Mutating a nanobody against L-isoleucine-4-hydroxylase

The target is L-isoleucine-4-hydroxylase from Pseudomonadota: MTDIAILGDRLTKDHHYAIDIHQFRVKTQSGRESPTTSGIHQDGQDWIFMHFIHSHNTEPVISEVHATADEAPPLLHTALEYFLETLIINDKRLYHRASNVRQISPTNMAYRDLLLVTFRQLPEQQKS

The starting nanobody, numbered sequentially along its chain, is: EVQLVESGGGLVQAGGSLRLSCVASGITISNLALAWYRQPPGNERDWVATIASRTTNYADSVKGRFTVSRDNAKNTLYLQMNSLEPEDTATYYCWDIVFDIWGQGTLVTVSS

Folding the sequences together gives this model.
């Protein structure tokens, strides 16, 4: 379990952030794969909290954290599988990718649900 | 204040073993992603190993020889280094991936 309270205090201590909360469901059907992301990338955030919620009829989706955008071995290579299991990414310094969503059984729809919480630091000149 | 402090470095002969420690203060490290890096003399820092809640990952150059672990009760990250080679000579750092916090490093010298 990540200690979210300690991380939240540290992240907000010296700065103001825009916080976005997104719930995603990635679906695929019979014999198809659905991409979750394209390539090793950044999303332009300061912080990304990726919370696993639920999956049905999916092989594990591998999440990778990389030091660079190059195709090199990742720093971290893991599957989020338990309710609220969380991957935290410093999106200004590190890169990330997730493998495609793939069915276990071809007879049923497969889906994977995530809760994404992103933090983007607000510059002082952009305050309104 | 969050701090990481490495220790356990020293001089060791090739083929020997050494265990490095990284003690964290100001944050509980259980379930956090932490890494070991090393900087050989005159070179850039190189990734060595990462530990997260349920996984560990290693650079190819150290797989099978090095083991990363943590002791949650002591809030301490470890790097067990076996079958040391002269190429493992470096200053070793622990790194908090989330907070981007580095320790000051501990020097490991492997003599031939």

All structures and binding effects described here are computed predictions, not measurements.

The first candidate changes binder Leu32 to Tyr in CDR1 and Arg54 to Met in CDR2. Leu32 rests against target Leu7, while Arg54 touches target Tyr82, hydrogen bonds to the Ala79 backbone and forms a salt bridge with Glu85. As modelled, the pair is a large loss for binding. No reliable complex emerges. Methionine cannot form the salt bridge, but the bulkier tyrosine could also be responsible.

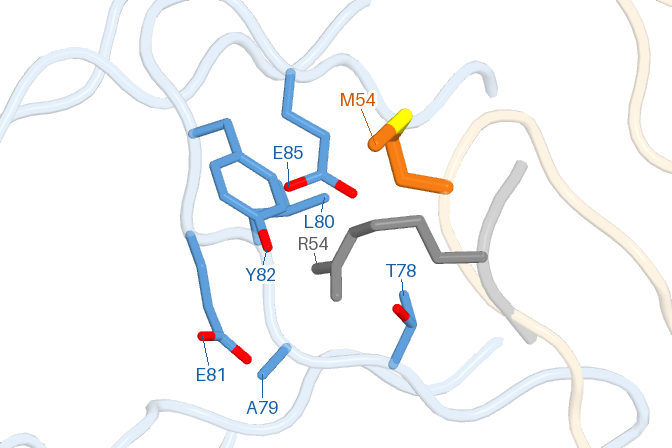
Arg54 to Met, with the old side chain gray, the new one orange, and target residues including Ala79, Tyr82 and Glu85 blue. Each close-up shows one of several predicted models, with close polar atoms joined by dashes; some don't hold up in repeat predictions, and the text doesn't count them.

Again from the starting sequence, Arg54 to Glu is combined with Val98 to Ile in CDR3, where valine contacts target Ile88. The computed verdict is a large loss. The binder's placement becomes uncertain. Repulsion between the new glutamate and target Glu85 is plausible, though its effect cannot be separated from the isoleucine's.

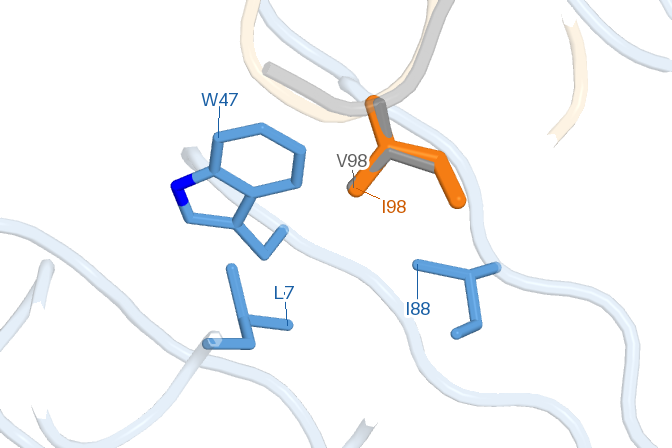
Val98 to Ile, near target Leu7, Trp47 and Ile88.

The next candidate carries Asn57 to Gln and Ile101 to Leu. Asn57, in CDR2, lies against target Leu76 and His77 and hydrogen bonds to the latter's backbone; Ile101, in CDR3, touches target Arg10. These mutations compromise predicted affinity. The new contacts cannot be assigned, although the longer glutamine might overshoot its backbone partner.

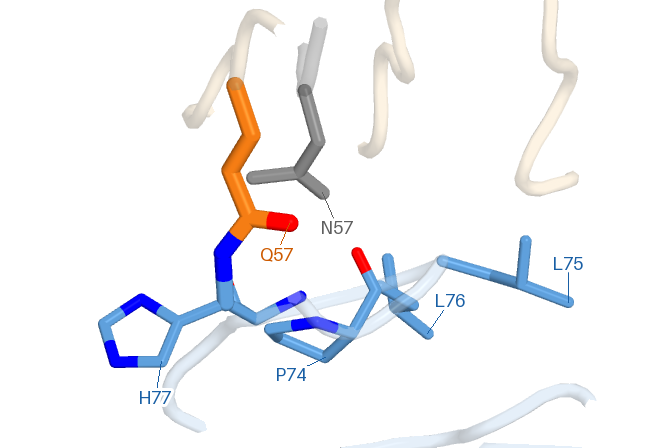
Asn57 to Gln, beside target Leu75, Leu76 and His77.

Phe99 to Gln and Asp100 to Val alter neighbours in CDR3. Phe99 leans on target Leu7 and Arg10, and Asp100 forms a salt bridge with target Arg93. For this binder, the combination is expected to hinder binding. It yields no dependable structure, and either the missing ring or the missing charge could matter.

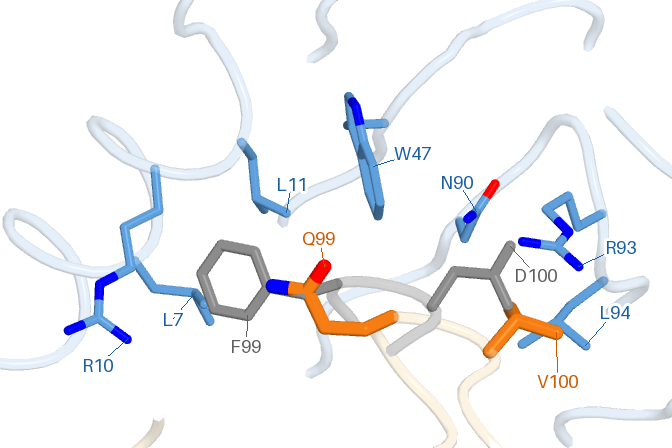
Phe99 to Gln and Asp100 to Val, with target Leu7, Arg10 and Arg93.

Ala33 to Pro, at a CDR1 position with no steady target contact, comes with Ile101 to Trp, beside target Arg10. The variant's predicted affinity comes out ahead, and it becomes the working design. Pro33 meets target Leu76, while Trp101 has no consistent partner. Binder Ser53, Trp95 and Ile97 gain contacts with target Glu85, Leu75 and Arg93, respectively, though some others lapse, including Arg54's bond to target Ala79. The loops may be settling differently, but neither mutation can be credited alone.

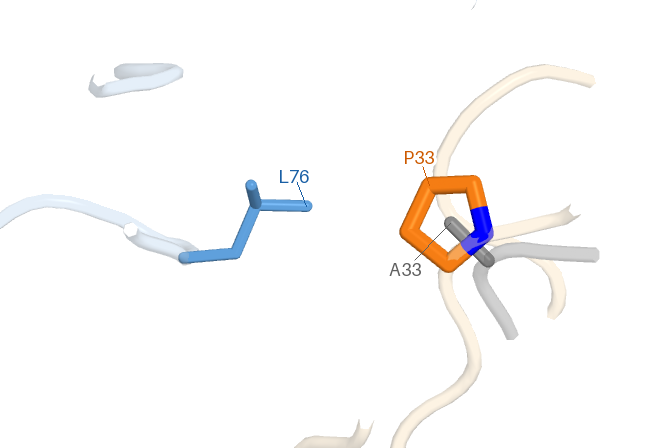
Ala33 to Pro, next to target Leu76.

On this background, Gly26 to Glu changes a CDR1 residue that only grazes target Arg10. The model suggests that recognition of the target is essentially unaffected, and the mutation is not kept. Binder Arg54 regains its bond to target Ala79, but Glu26 finds no lasting partner. A nearby opposite charge does not guarantee a salt bridge.

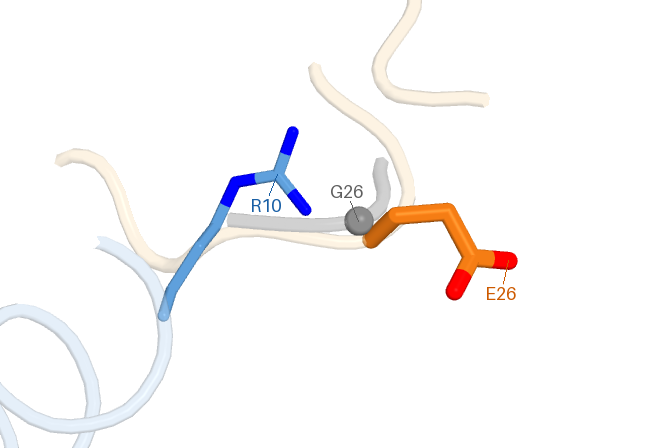
Gly26 to Glu, with target Arg10.

Thr28 to Ile is paired with Phe99 to Ile. Thr28, in CDR1, brushes target Asp3, and Phe99 now sits among target Leu7, Leu11 and Trp47. In the prediction, this is a loss for binding. With no trustworthy placement to inspect, one possibility is that branched isoleucine fills this hydrophobic patch less well than a flat ring.

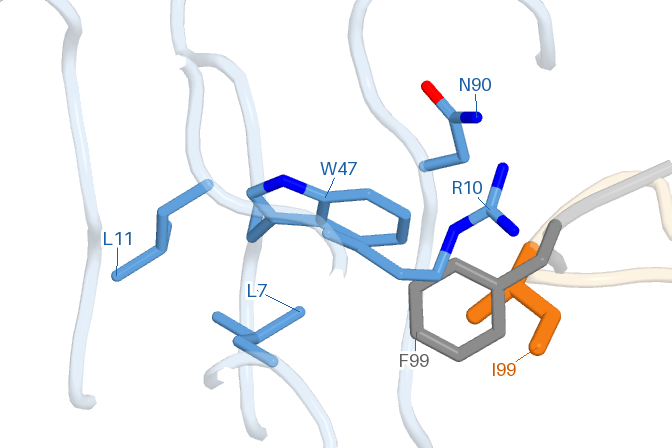
Phe99 to Ile, among target Leu7, Arg10, Leu11 and Trp47.

Another candidate joins Arg54 to Gly with Asp100 to Tyr. In the working design, Arg54 engages target Tyr82 and Glu85, and Asp100 lies against target Arg93. The predicted verdict is a heavy loss. The complex is poorly defined, perhaps because two loops each give up a charge that complements the target.

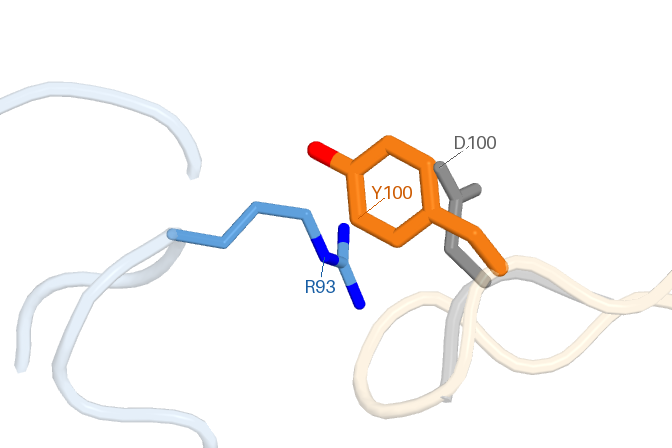
Asp100 to Tyr near target Arg93, with the variant laid onto the earlier design's pose.

Asp100 to Ile changes only the residue facing target Arg93. The mutation severely compromises computed affinity. No convincing bound arrangement is found, but this time the effect belongs to one position. A hydrophobic side chain is probably a poor substitute for a carboxylate beside arginine.

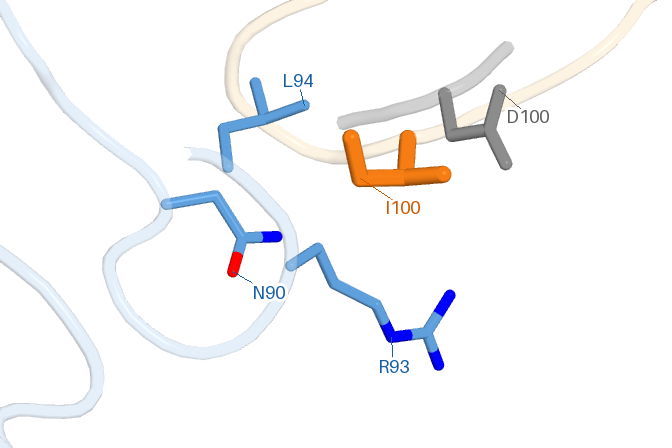
Asp100 to Ile, with target Asn90, Arg93 and Leu94.

Arg54 to Lys, at the contact with target Tyr82 and Glu85, accompanies Val98 to His. Val98 touches target Trp47 and Ile88, and its backbone bonds to target Asn90 and Arg93. For this binder, the pair is predicted to hinder binding. Lys54 keeps the salt bridge but leaves Tyr82; His98 keeps the backbone bonds but shifts its packing from Ile88 to target Ile89 and Asn90. Binder Pro33, Ser53 and Thr55 also lose contacts, so preserving the charge seems insufficient in this combination.

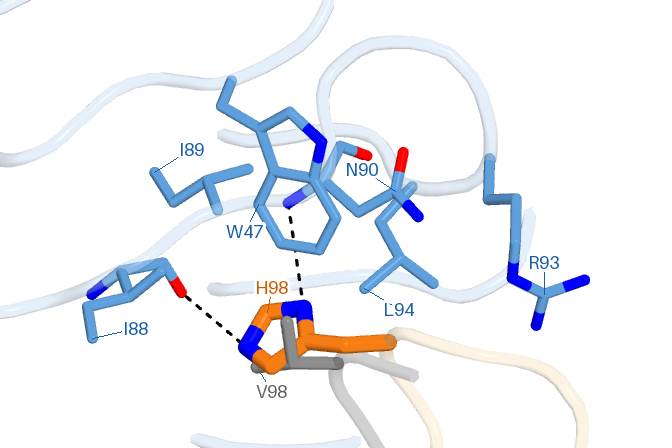
Val98 to His, among target Trp47, Ile88, Ile89 and Asn90.

Next come Asn31 to Phe in CDR1 and Ile97 to Leu in CDR3. Asn31 touches target Ile4, and the Ile97 backbone bonds to target Arg93. Modelled affinity comes out ahead of the working design, and both mutations are carried forward. Phe31 lies against target Asp3, and Leu97 reaches target Leu94, which may suit leucine's different branching. Binder Trp47, Arg54 and Asn57 recover earlier contacts while Pro33 and Val98 lose some. This comparison cannot divide the credit between the mutations.

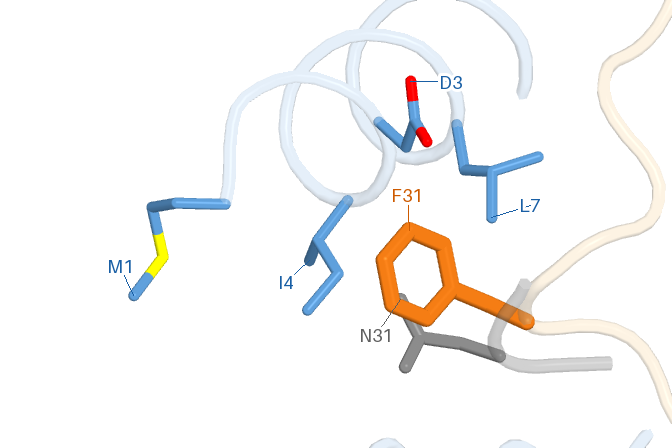
Asn31 to Phe, near target Asp3, Ile4 and Leu7.

Val98 to Ser and Phe99 to Ile replace side chains that meet target Ile88 and the Leu7 and Leu11 patch, respectively. The model suggests that they greatly hinder recognition. Ser98 retains a backbone bond to target Asn90 but leaves Ile88, and Ile99 exchanges the leucines for target Arg10 and Trp47. Poorer hydrophobic packing probably outweighs a new salt bridge from binder Asp96 to target Arg10.

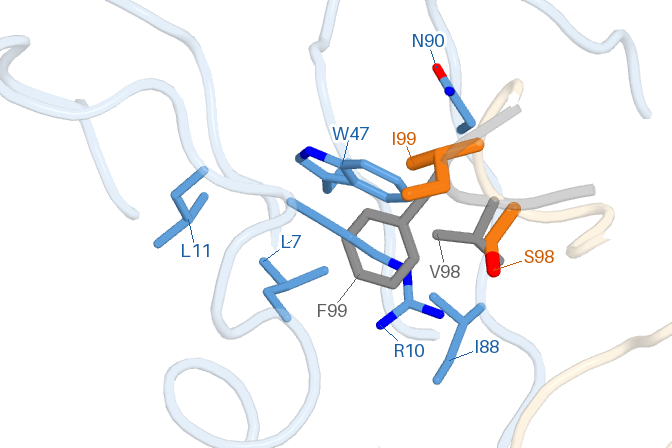
Val98 to Ser and Phe99 to Ile, with target Leu7, Leu11, Trp47 and Ile88.

Leu32 to Pro is tried with Thr50 to Ile. Leu32 now only skims target Leu7, whereas Thr50, in CDR2, contacts target Leu75 and Leu76 and hydrogen bonds to the Leu75 backbone. As computed, this is a major loss for binding. Pro32 hardly reaches target Ile88, Ile50 keeps the packing without the bond, and binder Asn57 trades target Leu76 and His77 for Leu75. The missing hydroxyl is a likely contributor, though proline may also distort CDR1.

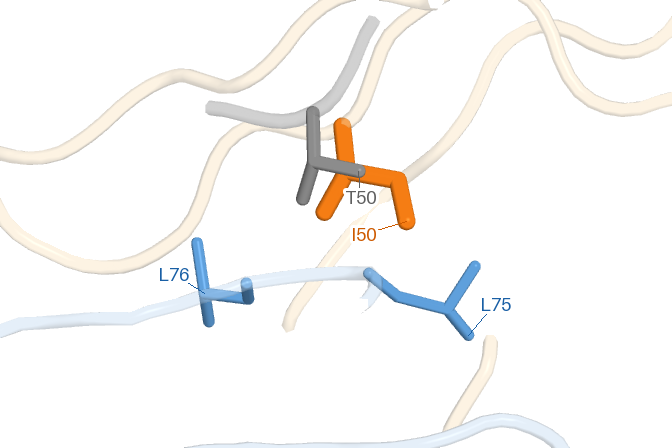
Thr50 to Ile, beside target Leu75 and Leu76.

Asp100 to Arg reverses the charge of a residue that forms a salt bridge with target Arg93. The modelled verdict is a large loss. Arg100 still touches Arg93, bringing positive charges together, and binder Trp95 and Val98 lose contacts nearby. Taken with the isoleucine variant, this suggests that the negative charge itself is valuable.

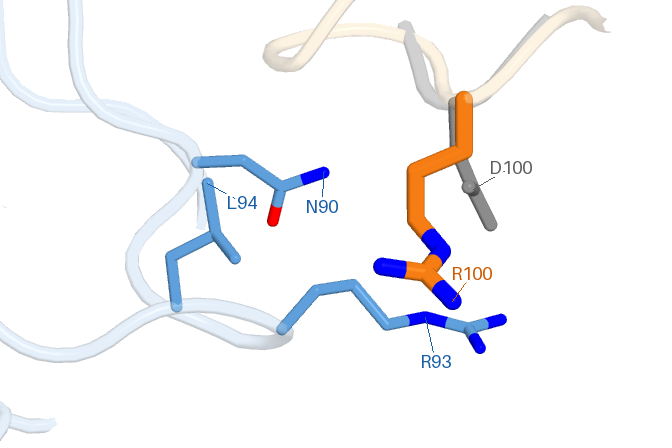
Asp100 to Arg, with target Asn90, Arg93 and Leu94.

Ser53 to Asn and Leu97 to Asp alter a CDR2 hydrogen bond partner of target Glu85 and the CDR3 neighbour of target Leu94. The mutations sharply compromise predicted affinity. Asn53 rests on Glu85 but bonds to the backbone of target Thr86 instead. Asp97 gains a backbone bond to target Arg93 and stays against Leu94, where partly burying a charge may be costly, although either mutation could dominate.

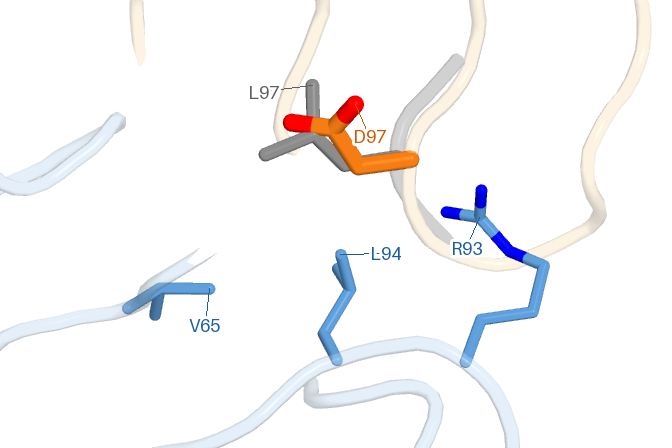
Leu97 to Asp, near target Val65, Arg93 and Leu94.

Asn57 to Tyr replaces an amide that touches target Leu76 and hydrogen bonds to both the backbone and side chain of target His77. For this binder, the mutation is expected to hinder binding greatly. Tyr57 spreads over target Pro74, Leu75 and His77 but makes neither bond. The added surface apparently cannot replace a short, well-placed polar group.

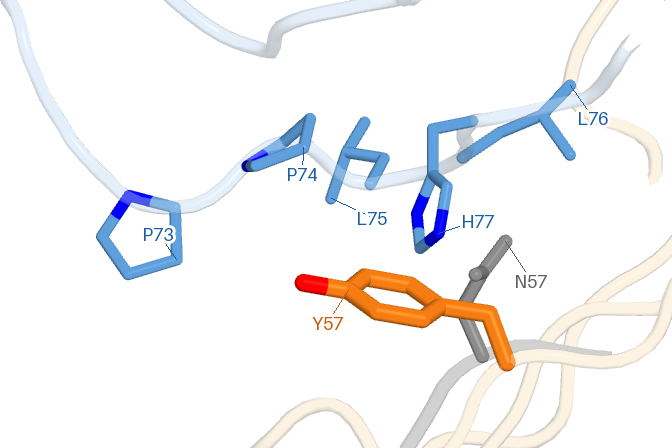
Asn57 to Tyr, along target Pro74, Leu75, Leu76 and His77.

Phe99 to Trp enlarges the ring that lies against target Leu7 and Leu11. Predicted affinity comes out about even, so the working design keeps phenylalanine. Trp99 contacts target Leu7, Arg10 and Trp47, suggesting that the patch accepts either aromatic residue without rewarding extra size.

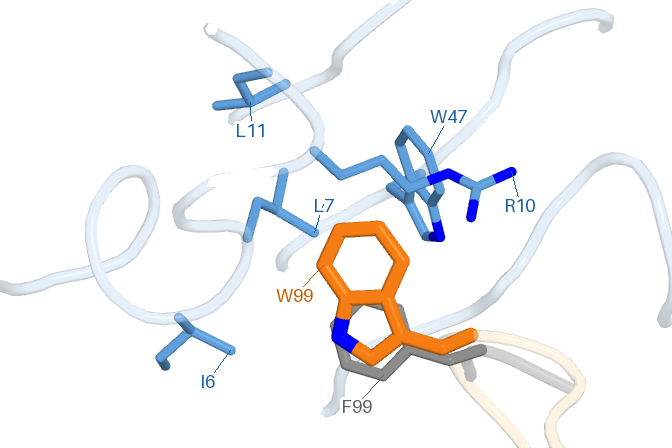
Phe99 to Trp, among target Leu7, Arg10, Leu11 and Trp47.

Phe31 to Asn restores the starting residue where the ring touches target Asp3. The model suggests that this enhances recognition, and the variant becomes the working design. Asn31 now meets target Ile6, binder Trp95 gains target Arg93, and Phe99 exchanges target Leu11 for Arg10. A small polar residue may suit this spot better, which implies that Leu97 drove the earlier paired gain.

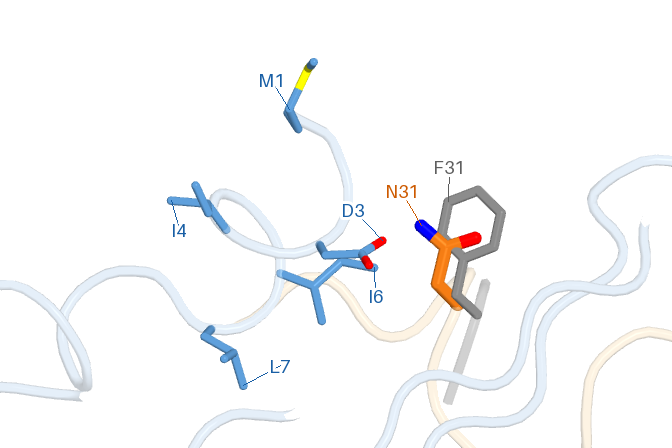
Phe31 to Asn, near target Asp3, Ile4 and Ile6.

Gly26 to Glu and Thr28 to Ser change CDR1 positions that have no stable contact with the target. In the prediction, the pair makes little difference to binding, and it is not kept. Neither new residue engages the target, which probably explains the indifference.

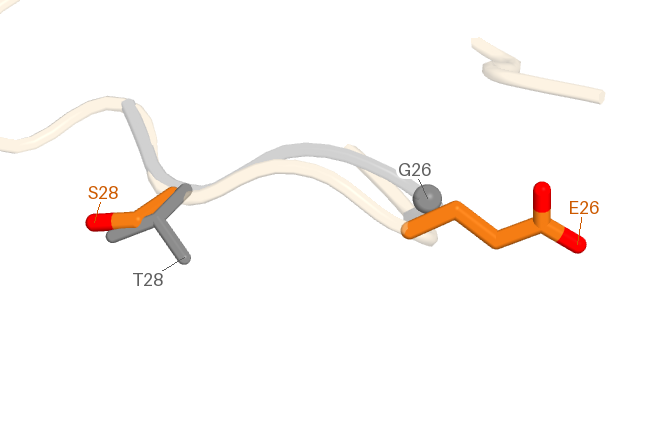
Gly26 to Glu and Thr28 to Ser, with no target residue close enough to be drawn.

The best design overall carries Ala33 to Pro, Ile97 to Leu and Ile101 to Trp. It is predicted to bind far better than the starting nanobody, with moderate confidence in the modelled interface.

Its sequence is: EVQLVESGGGLVQAGGSLRLSCVASGITISNLPLAWYRQPPGNERDWVATIASRTTNYADSVKGRFTVSRDNAKNTLYLQMNSLEPEDTATYYCWDLVFDWWGQGTLVTVSS

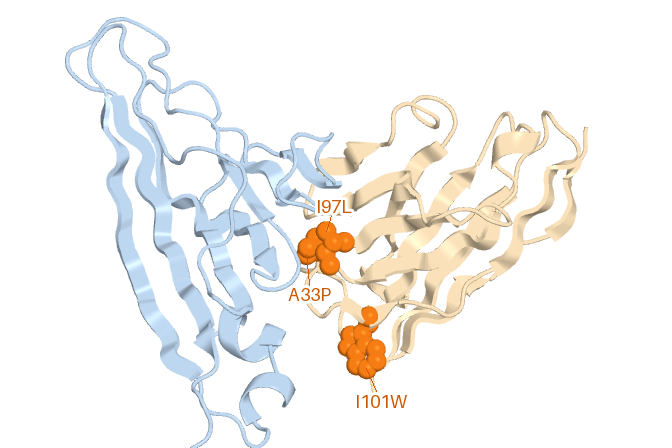
The final complex, with the target pale blue, the binder pale orange and the side chains that differ from the start as orange spheres.

The predictions favor a binder that grips this target mainly through CDR2 and CDR3. In CDR2, short polar side chains at Thr50, Thr55 and Asn57 hydrogen bond along the target strand from Leu75 to Thr78, while binder Ala52 and framework Trp47 cover its leucines. Binder Arg54 supplies both a positive charge for target Glu81 and Glu85 and a long side chain for Tyr82, though it is never mutated alone.

In CDR3, the predictions favor hydrophobic Leu97 and Val98 against target Leu94 and Ile88, Trp95 against target Arg93 and Leu94, and an aromatic residue at 99 against target Leu7, Arg10 and Trp47. The best-supported preference is for aspartate at binder position 100, opposite target Arg93. Binder Pro33 and Trp101 are favored as a pair, although neither holds a steady contact in the final complex, so contacts alone do not explain their benefit.

Single mutations in the binder argue against a hydrophobic or positive residue at 100, tyrosine at 57 and phenylalanine at 31. Paired mutations warn, less directly, against replacing Arg54, removing the hydroxyl at 50 or putting polar side chains at 97 to 99.